Side-chain replacements in a minibinder against a fish fibulin C-terminal Ig-like domain-containing protein

The starting design is a 92-residue helical minibinder that lays its second helix across the target, a fibulin C-terminal Ig-like domain-containing protein from teleost fish. All structures and binding outcomes here are computed predictions, and none comes from an assay.

Target sequence: MSEVSRPQISRTDTVRCVKSCLPHNISCILDPVHSISHTVISLPTFREERVLEEIVFLRAVPPSPALTQETDIIFEILDGNIQGAFDIIKRTEHGMIVGVVRQVKPITGPKSTVLRLAMNYMVSGVVSHRNIVNVHVIVSEFWF

Starting design: GDDELDDQINYYAQSEARLLVMRLRLMAALERFEEDEDVSDEELEELAELFIKIFKKVLKKIGDNPKYKKVRKAIKKDIKTLEKMLKELRKQ

The predicted pose of the binder on its target:
């Protein structure tokens, strides 16, 4: 929810690439990364010090039939967290795990970053599959 | 080569959890290759033989150690699945 007028946050369609290994490439097959996706969001500059804005929702679709809705997911911010302005929390929506990326500090535009995120599907404390999500964040100089 | 494969097996055999993940990734990949029109039956046969080789090396490495009981049971079942698949592929 934003206190400024719309649209301060916008998003384009996500491009997603799923890993395809050649049959004999065991190193590729055993690499935990399953997919890499990219999306673009635009954020306004907020003038207030206290900002809490939910900007991206990572909805878990099990990458393998062997994984279930009960499979735990650990969300991480791998890189691009300028000024520590973002965090990620885990929520359950309609029985599905959702990662919620939040802006928790103001950022003054114009500025951009690639917020690199991981959705780590956990089996017995080990990452079974990893989906990499690159959120290209563009912070506008203007307020709305 | 066999040396690279042995290194992978050694890494995963360090814990039951690692071996469970290894088998999950291998068997999930096989299922995907079975559905892929670009993967020939000859390639599937070779892959199944390779996976049986890997799993047998794992079983030899972990032996009867009770620490690995769960994954040993799962791997033995996977080998049976792979052997059944080979039998079907060889029938043509």

Binder Y12, M22, R25 and L26 gather around L30, which lies in a short target helix, and Y12 and R25 hydrogen-bond to its backbone. On one side, binder A17 and V21 cover the target segment from V123 to S128, while binder L24 reaches target A66. On the other, binder A29, F33, V39, E46 and L50 meet the target stretch from C21 to I29. Each mutant is made from, and compared with, the best design so far, called the working design.

1. The first replacement is M to N at position 22, in the binder's second helix, where methionine rests against target L30. When binding is modelled, this mutant binds less strongly than the working design. Asparagine still reaches L30, and binder L26 picks up target I26, but a short polar amide is probably a poorer partner for leucine than a flexible, nonpolar methionine. M22 stays.

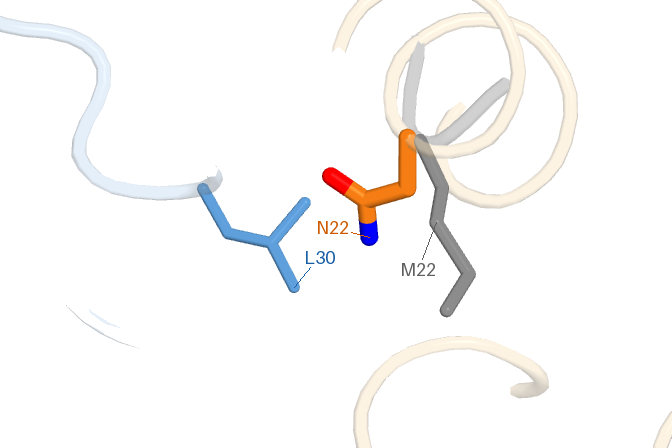
M to N at binder position 22 beside target L30, with the old side chain in gray, the new one in orange and target residues in blue. Here and below, any dashes link polar atoms that lie close in one sampled model; some don't hold up in repeat predictions, and the text doesn't count them.

2. Binder E46, in the third helix, hydrogen-bonds to target H24. After E to Q at position 46, the predicted affinity is about level with that of the working design. Glutamine makes no lasting contact, while binder F51 and I54 settle against target I26. The hydrogen bond may be worth little, or these contacts may offset its loss. The replacement is not kept.

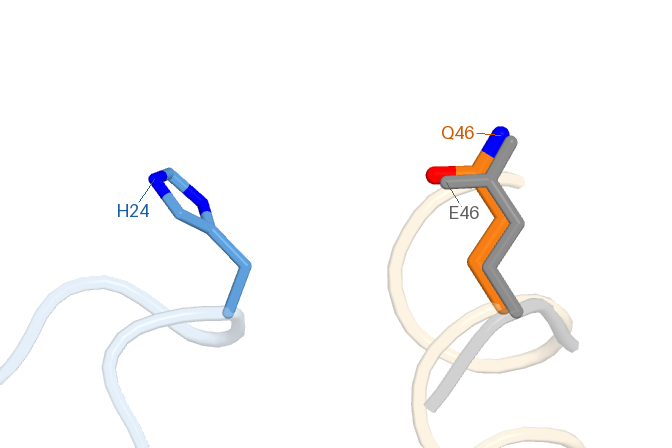
E to Q at binder position 46, with target H24.

3. E to A at position 46 removes most of the side chain that bonds to target H24. The mutant shows essentially unchanged predicted binding. Alanine lies against H24 without a hydrogen bond, which, together with the glutamine result, suggests that the bond is dispensable. The working design retains E46.

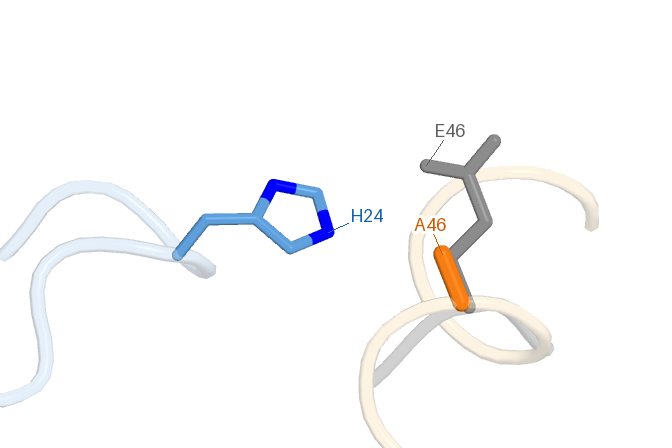
E to A at binder position 46, with target H24.

4. Binder F33, in the second helix, spreads over target C21, L22, P23 and I29. Relative to the working design, F to L at position 33 is expected to bind about the same. Leucine holds only P23, while binder E43 gains contact with P23 and binder F51 with I26. The ring's wider reach seems to add little, though F33 remains.

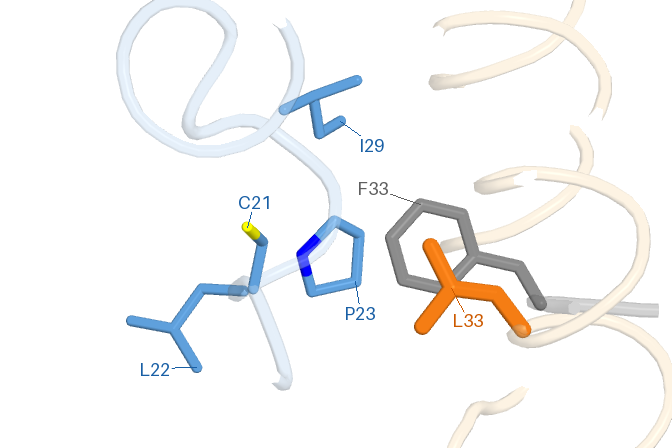
F to L at binder position 33, with target C21, L22, P23 and I29.

5. F to I at position 51 alters a third-helix residue that only grazes target I26 and I29. The mutant is predicted to bind about as strongly as the working design. Isoleucine falls out of contact and binder F33 lets go of target I29, while binder E43 and I54 reach target P23 and I26, respectively. Position 51 appears peripheral, and the replacement is dropped.

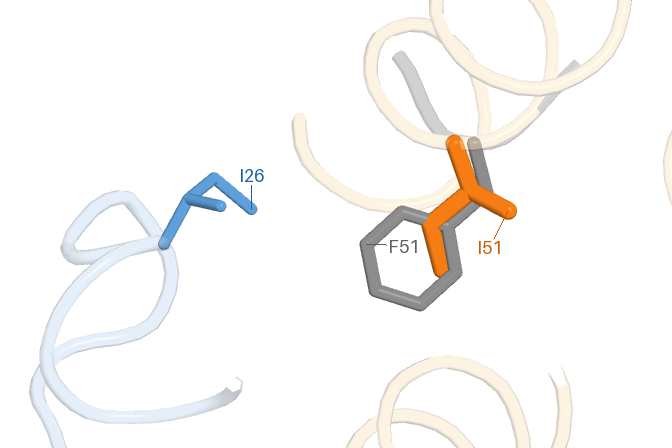
F to I at binder position 51, with target I26.

6. Binder A17 sits against target S124. After A to P at position 17, the computed affinity stays close to that of the working design. Proline keeps that contact, and binder I54 meets target I26. Proline often disrupts helices but may be tolerated here because it lies near the start of the second helix. A17 is retained.

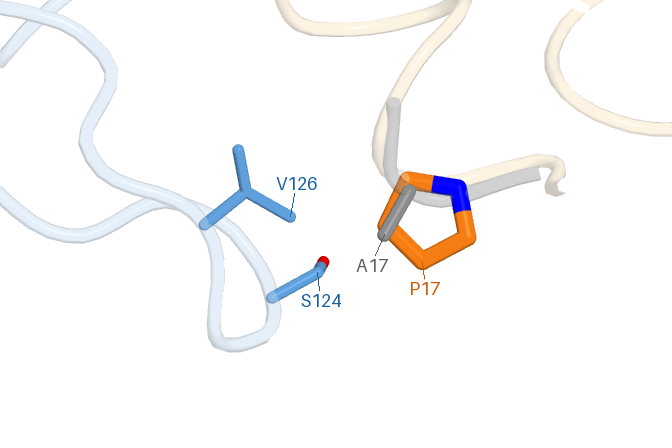
A to P at binder position 17, with target S124 and V126.

7. R to L at position 18 replaces a second-helix arginine that just brushes target V126. The mutant shows better predicted binding. Leucine fits against V126, and binder F51 gains contact with target I26. A compact hydrocarbon side chain probably covers this strand valine better than a long, charged one. This mutant becomes the working design.

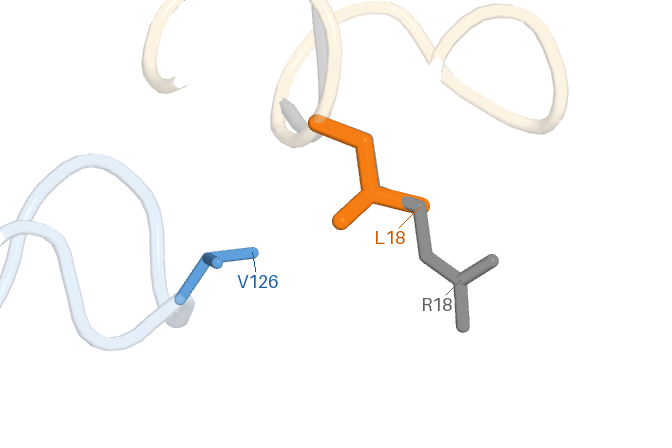
R to L at binder position 18, with target V126.

8. Three replacements come together: Q to E at position 8, L to I at position 24 and R to H at position 25. Beforehand, Q8 in the first helix skims target S27 and L30, and L24 now leans on target V123. R25 hydrogen-bonds to the backbone of target L30, V127 and S128 and lies against L30 and P32. Relative to the working design, the combination is expected to bind better. E8 hydrogen-bonds to S27 and contacts L30, I24 meets target A66, and binder A17 gains target V126. H25 bonds to the backbone of target I29 and S128 and nestles among I29, L30 and H129. Its compact polar ring may suit the gap between target helix and strand, but the gain cannot be assigned to any one replacement. All three are carried forward.

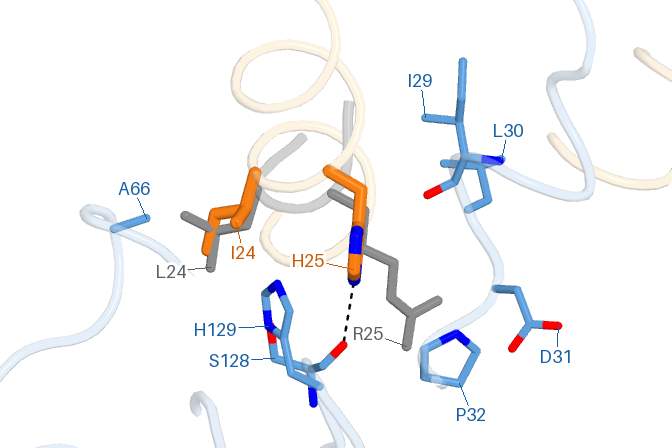
R to H at binder position 25 and L to I at position 24, with target I29, L30, D31, P32, A66, S128 and H129.

9. E to V at position 8 removes the glutamate that bonds to target S27 and touches L30. In the model, the mutant binds about as strongly as the working design. Valine only grazes L30, and binder I54 leaves target I26. The bond to S27 thus seems unimportant, pointing to positions 24 and 25 as the likelier source of the preceding gain. E8 stays.

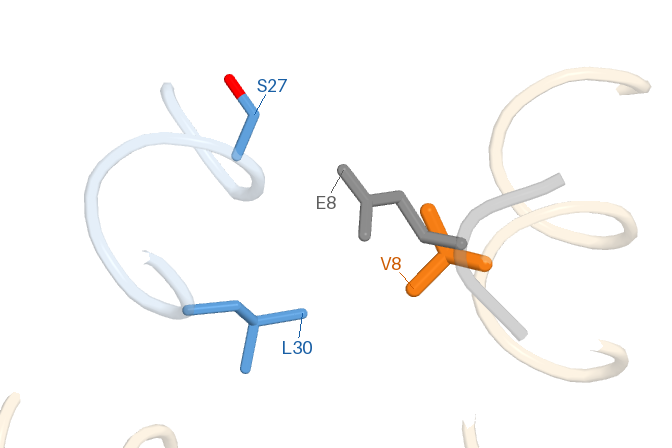
E to V at binder position 8, with target S27 and L30.

10. Binder A28, in the second helix, makes only glancing contact with target S64. After A to D at position 28, the binder shows a predicted gain in affinity over the working design. Aspartate hydrogen-bonds to this loop serine, and the gain plausibly comes from a short carboxylate reaching a polar partner that alanine cannot engage. D28 joins the working design.

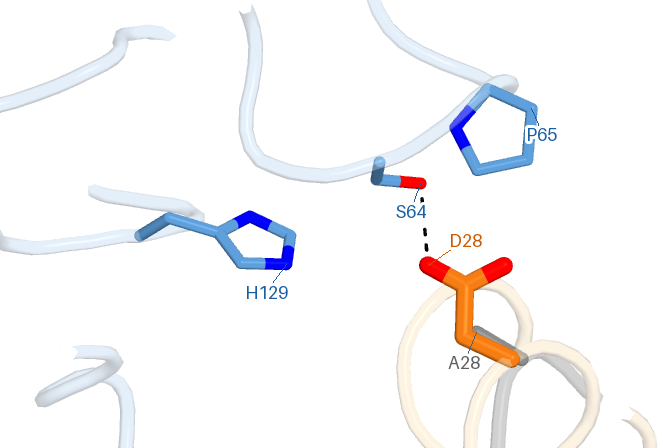
A to D at binder position 28, with target S64, P65 and H129.

11. E to V at position 8 is repeated with D28 in place, where E8 merely brushes target S27 and L30. The mutant shows much the same predicted binding. Valine again has only slight contact with L30, consistent with a position at the rim of the interface. It is not adopted.

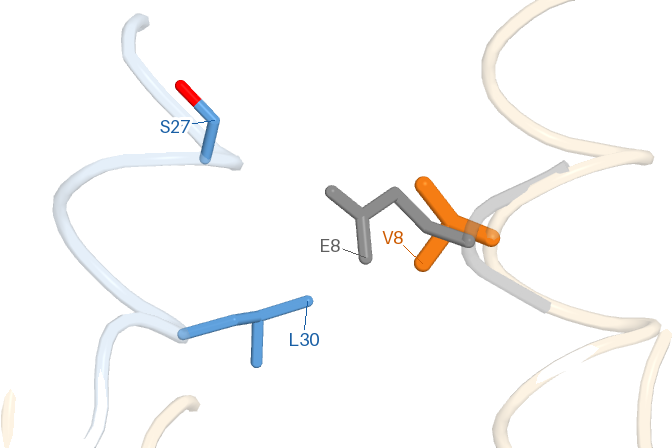
E to V at binder position 8 in the design carrying D28, with target S27 and L30.

12. Binder L47, in the third helix, rests on target P23. Relative to the working design, L to Y at position 47 is expected to bind about equally well. Tyrosine covers P23 and H24, but binder F33 loses target C21 and L22, and binder V39 loses P23. The larger ring seems to trade contacts with its neighbours, and L47 remains.

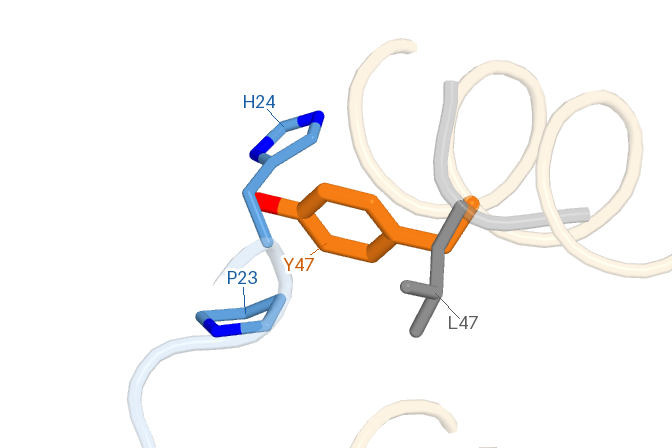
L to Y at binder position 47, with target P23 and H24.

13. A to Y at position 29 enlarges a second-helix residue that touches target I29. The mutant is computed to bind about as strongly as the working design. Tyrosine hydrogen-bonds to the backbone of target C21 and lies over C21, P23 and I29, while binder L5 reaches target I26. Binder F33, however, gives up C21, L22 and I29, so the two rings probably compete for one surface. A29 stays.

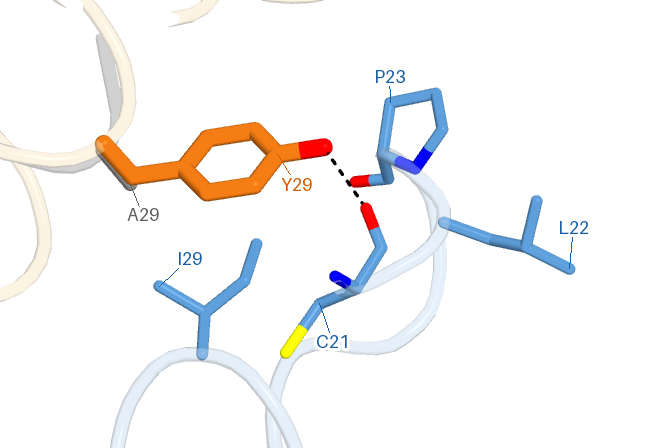
A to Y at binder position 29, with target C21, L22, P23 and I29.

14. This mutant combines E to L at position 8, I to A at position 24 and H to N at position 25. In the working design, E8 skims target S27 and L30, I24 contacts target A66, and H25 sits among target I29, L30 and H129, bonded to the backbone of I29 and S128. After these replacements, the binder shows a large predicted loss in affinity. L8 grazes target I26 and S27, A24 loses touch with the target, and N25 keeps only faint contacts without the hydrogen bonds, although binder L26 gains target I26. Since position 8 tolerates valine, the smaller side chains at 24 and 25 are the likelier cause, but no replacement is isolated. None is kept.

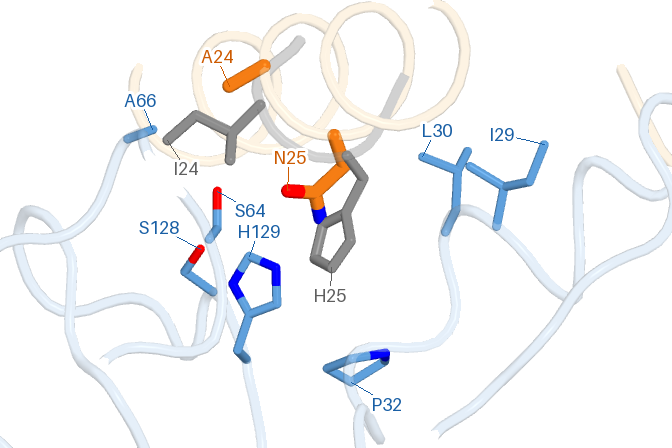
H to N at binder position 25 and I to A at position 24, with target I29, L30, P32, S64, A66, S128 and H129.

15. E to D at position 31 shortens a second-helix residue that lightly touches target P65. The mutant shows essentially unchanged predicted binding. Aspartate makes no persistent contact, suggesting that the original one contributes little. E31 is retained.

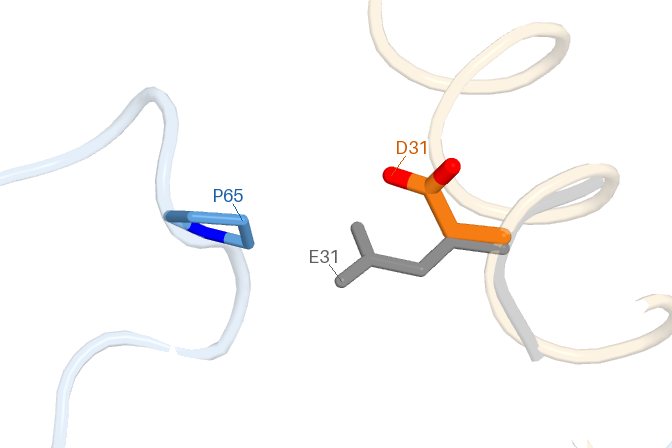
E to D at binder position 31, with target P65.

16. F to L at position 33 is made in the current working design, where phenylalanine still spans target C21, L22, P23 and I29. Relative to that design, the mutant is expected to bind about the same. Leucine again holds only P23, this time without new contacts elsewhere, so a modest nonpolar side chain appears sufficient. F33 stays.

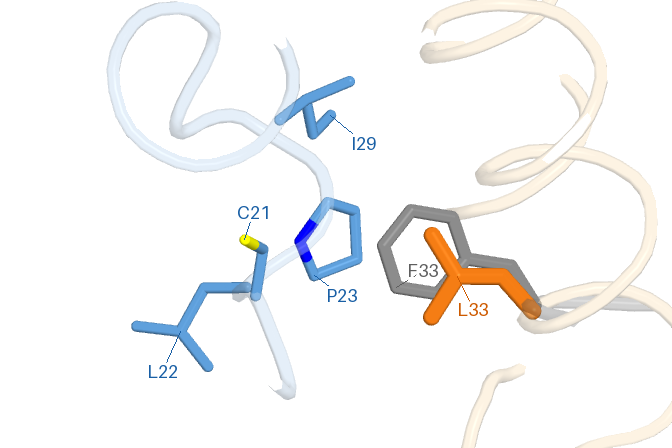
F to L at binder position 33 in the design carrying D28, with target C21, L22, P23 and I29.

The best design overall is mutant 10, which carries E8, L18, I24, H25 and D28. It is predicted to bind far better than the starting design, and its interface is modelled with confidence.

Final design: GDDELDDEINYYAQSEALLLVMRIHLMDALERFEEDEDVSDEELEELAELFIKIFKKVLKKIGDNPKYKKVRKAIKKDIKTLEKMLKELRKQ

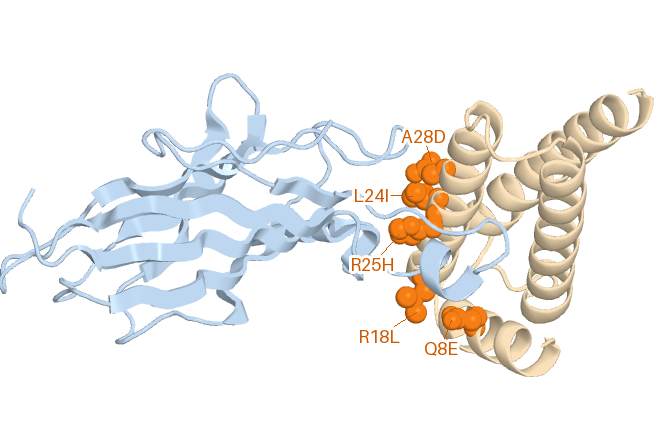
The whole final complex, with the target in pale blue, the binder in pale orange and the side chains that differ from the start as orange spheres.

Against this target, the predictions favor an interface carried by the binder's second helix. They favor nonpolar side chains at binder position 22, against target L30, and at position 18, against target V126. Binder Y12, V21 and L26 accompany these contacts but are untested. Isoleucine at 24 and histidine at 25 are favored as a pair, one meeting target A66 and the other bridging the backbone of target I29 and S128. Aspartate at 28 supplies a partner for target S64.

The predictions disfavor asparagine at 22 and arginine at 18, and most strongly the mutant that shrinks positions 24 and 25 together while placing leucine at 8. Tyrosine at 29 or 47 brings no computed benefit, apparently because it takes over contacts that neighbours already make. Binder positions 8, 17, 31, 33, 46 and 51 tolerate the individual replacements tried, with little predicted gain or loss.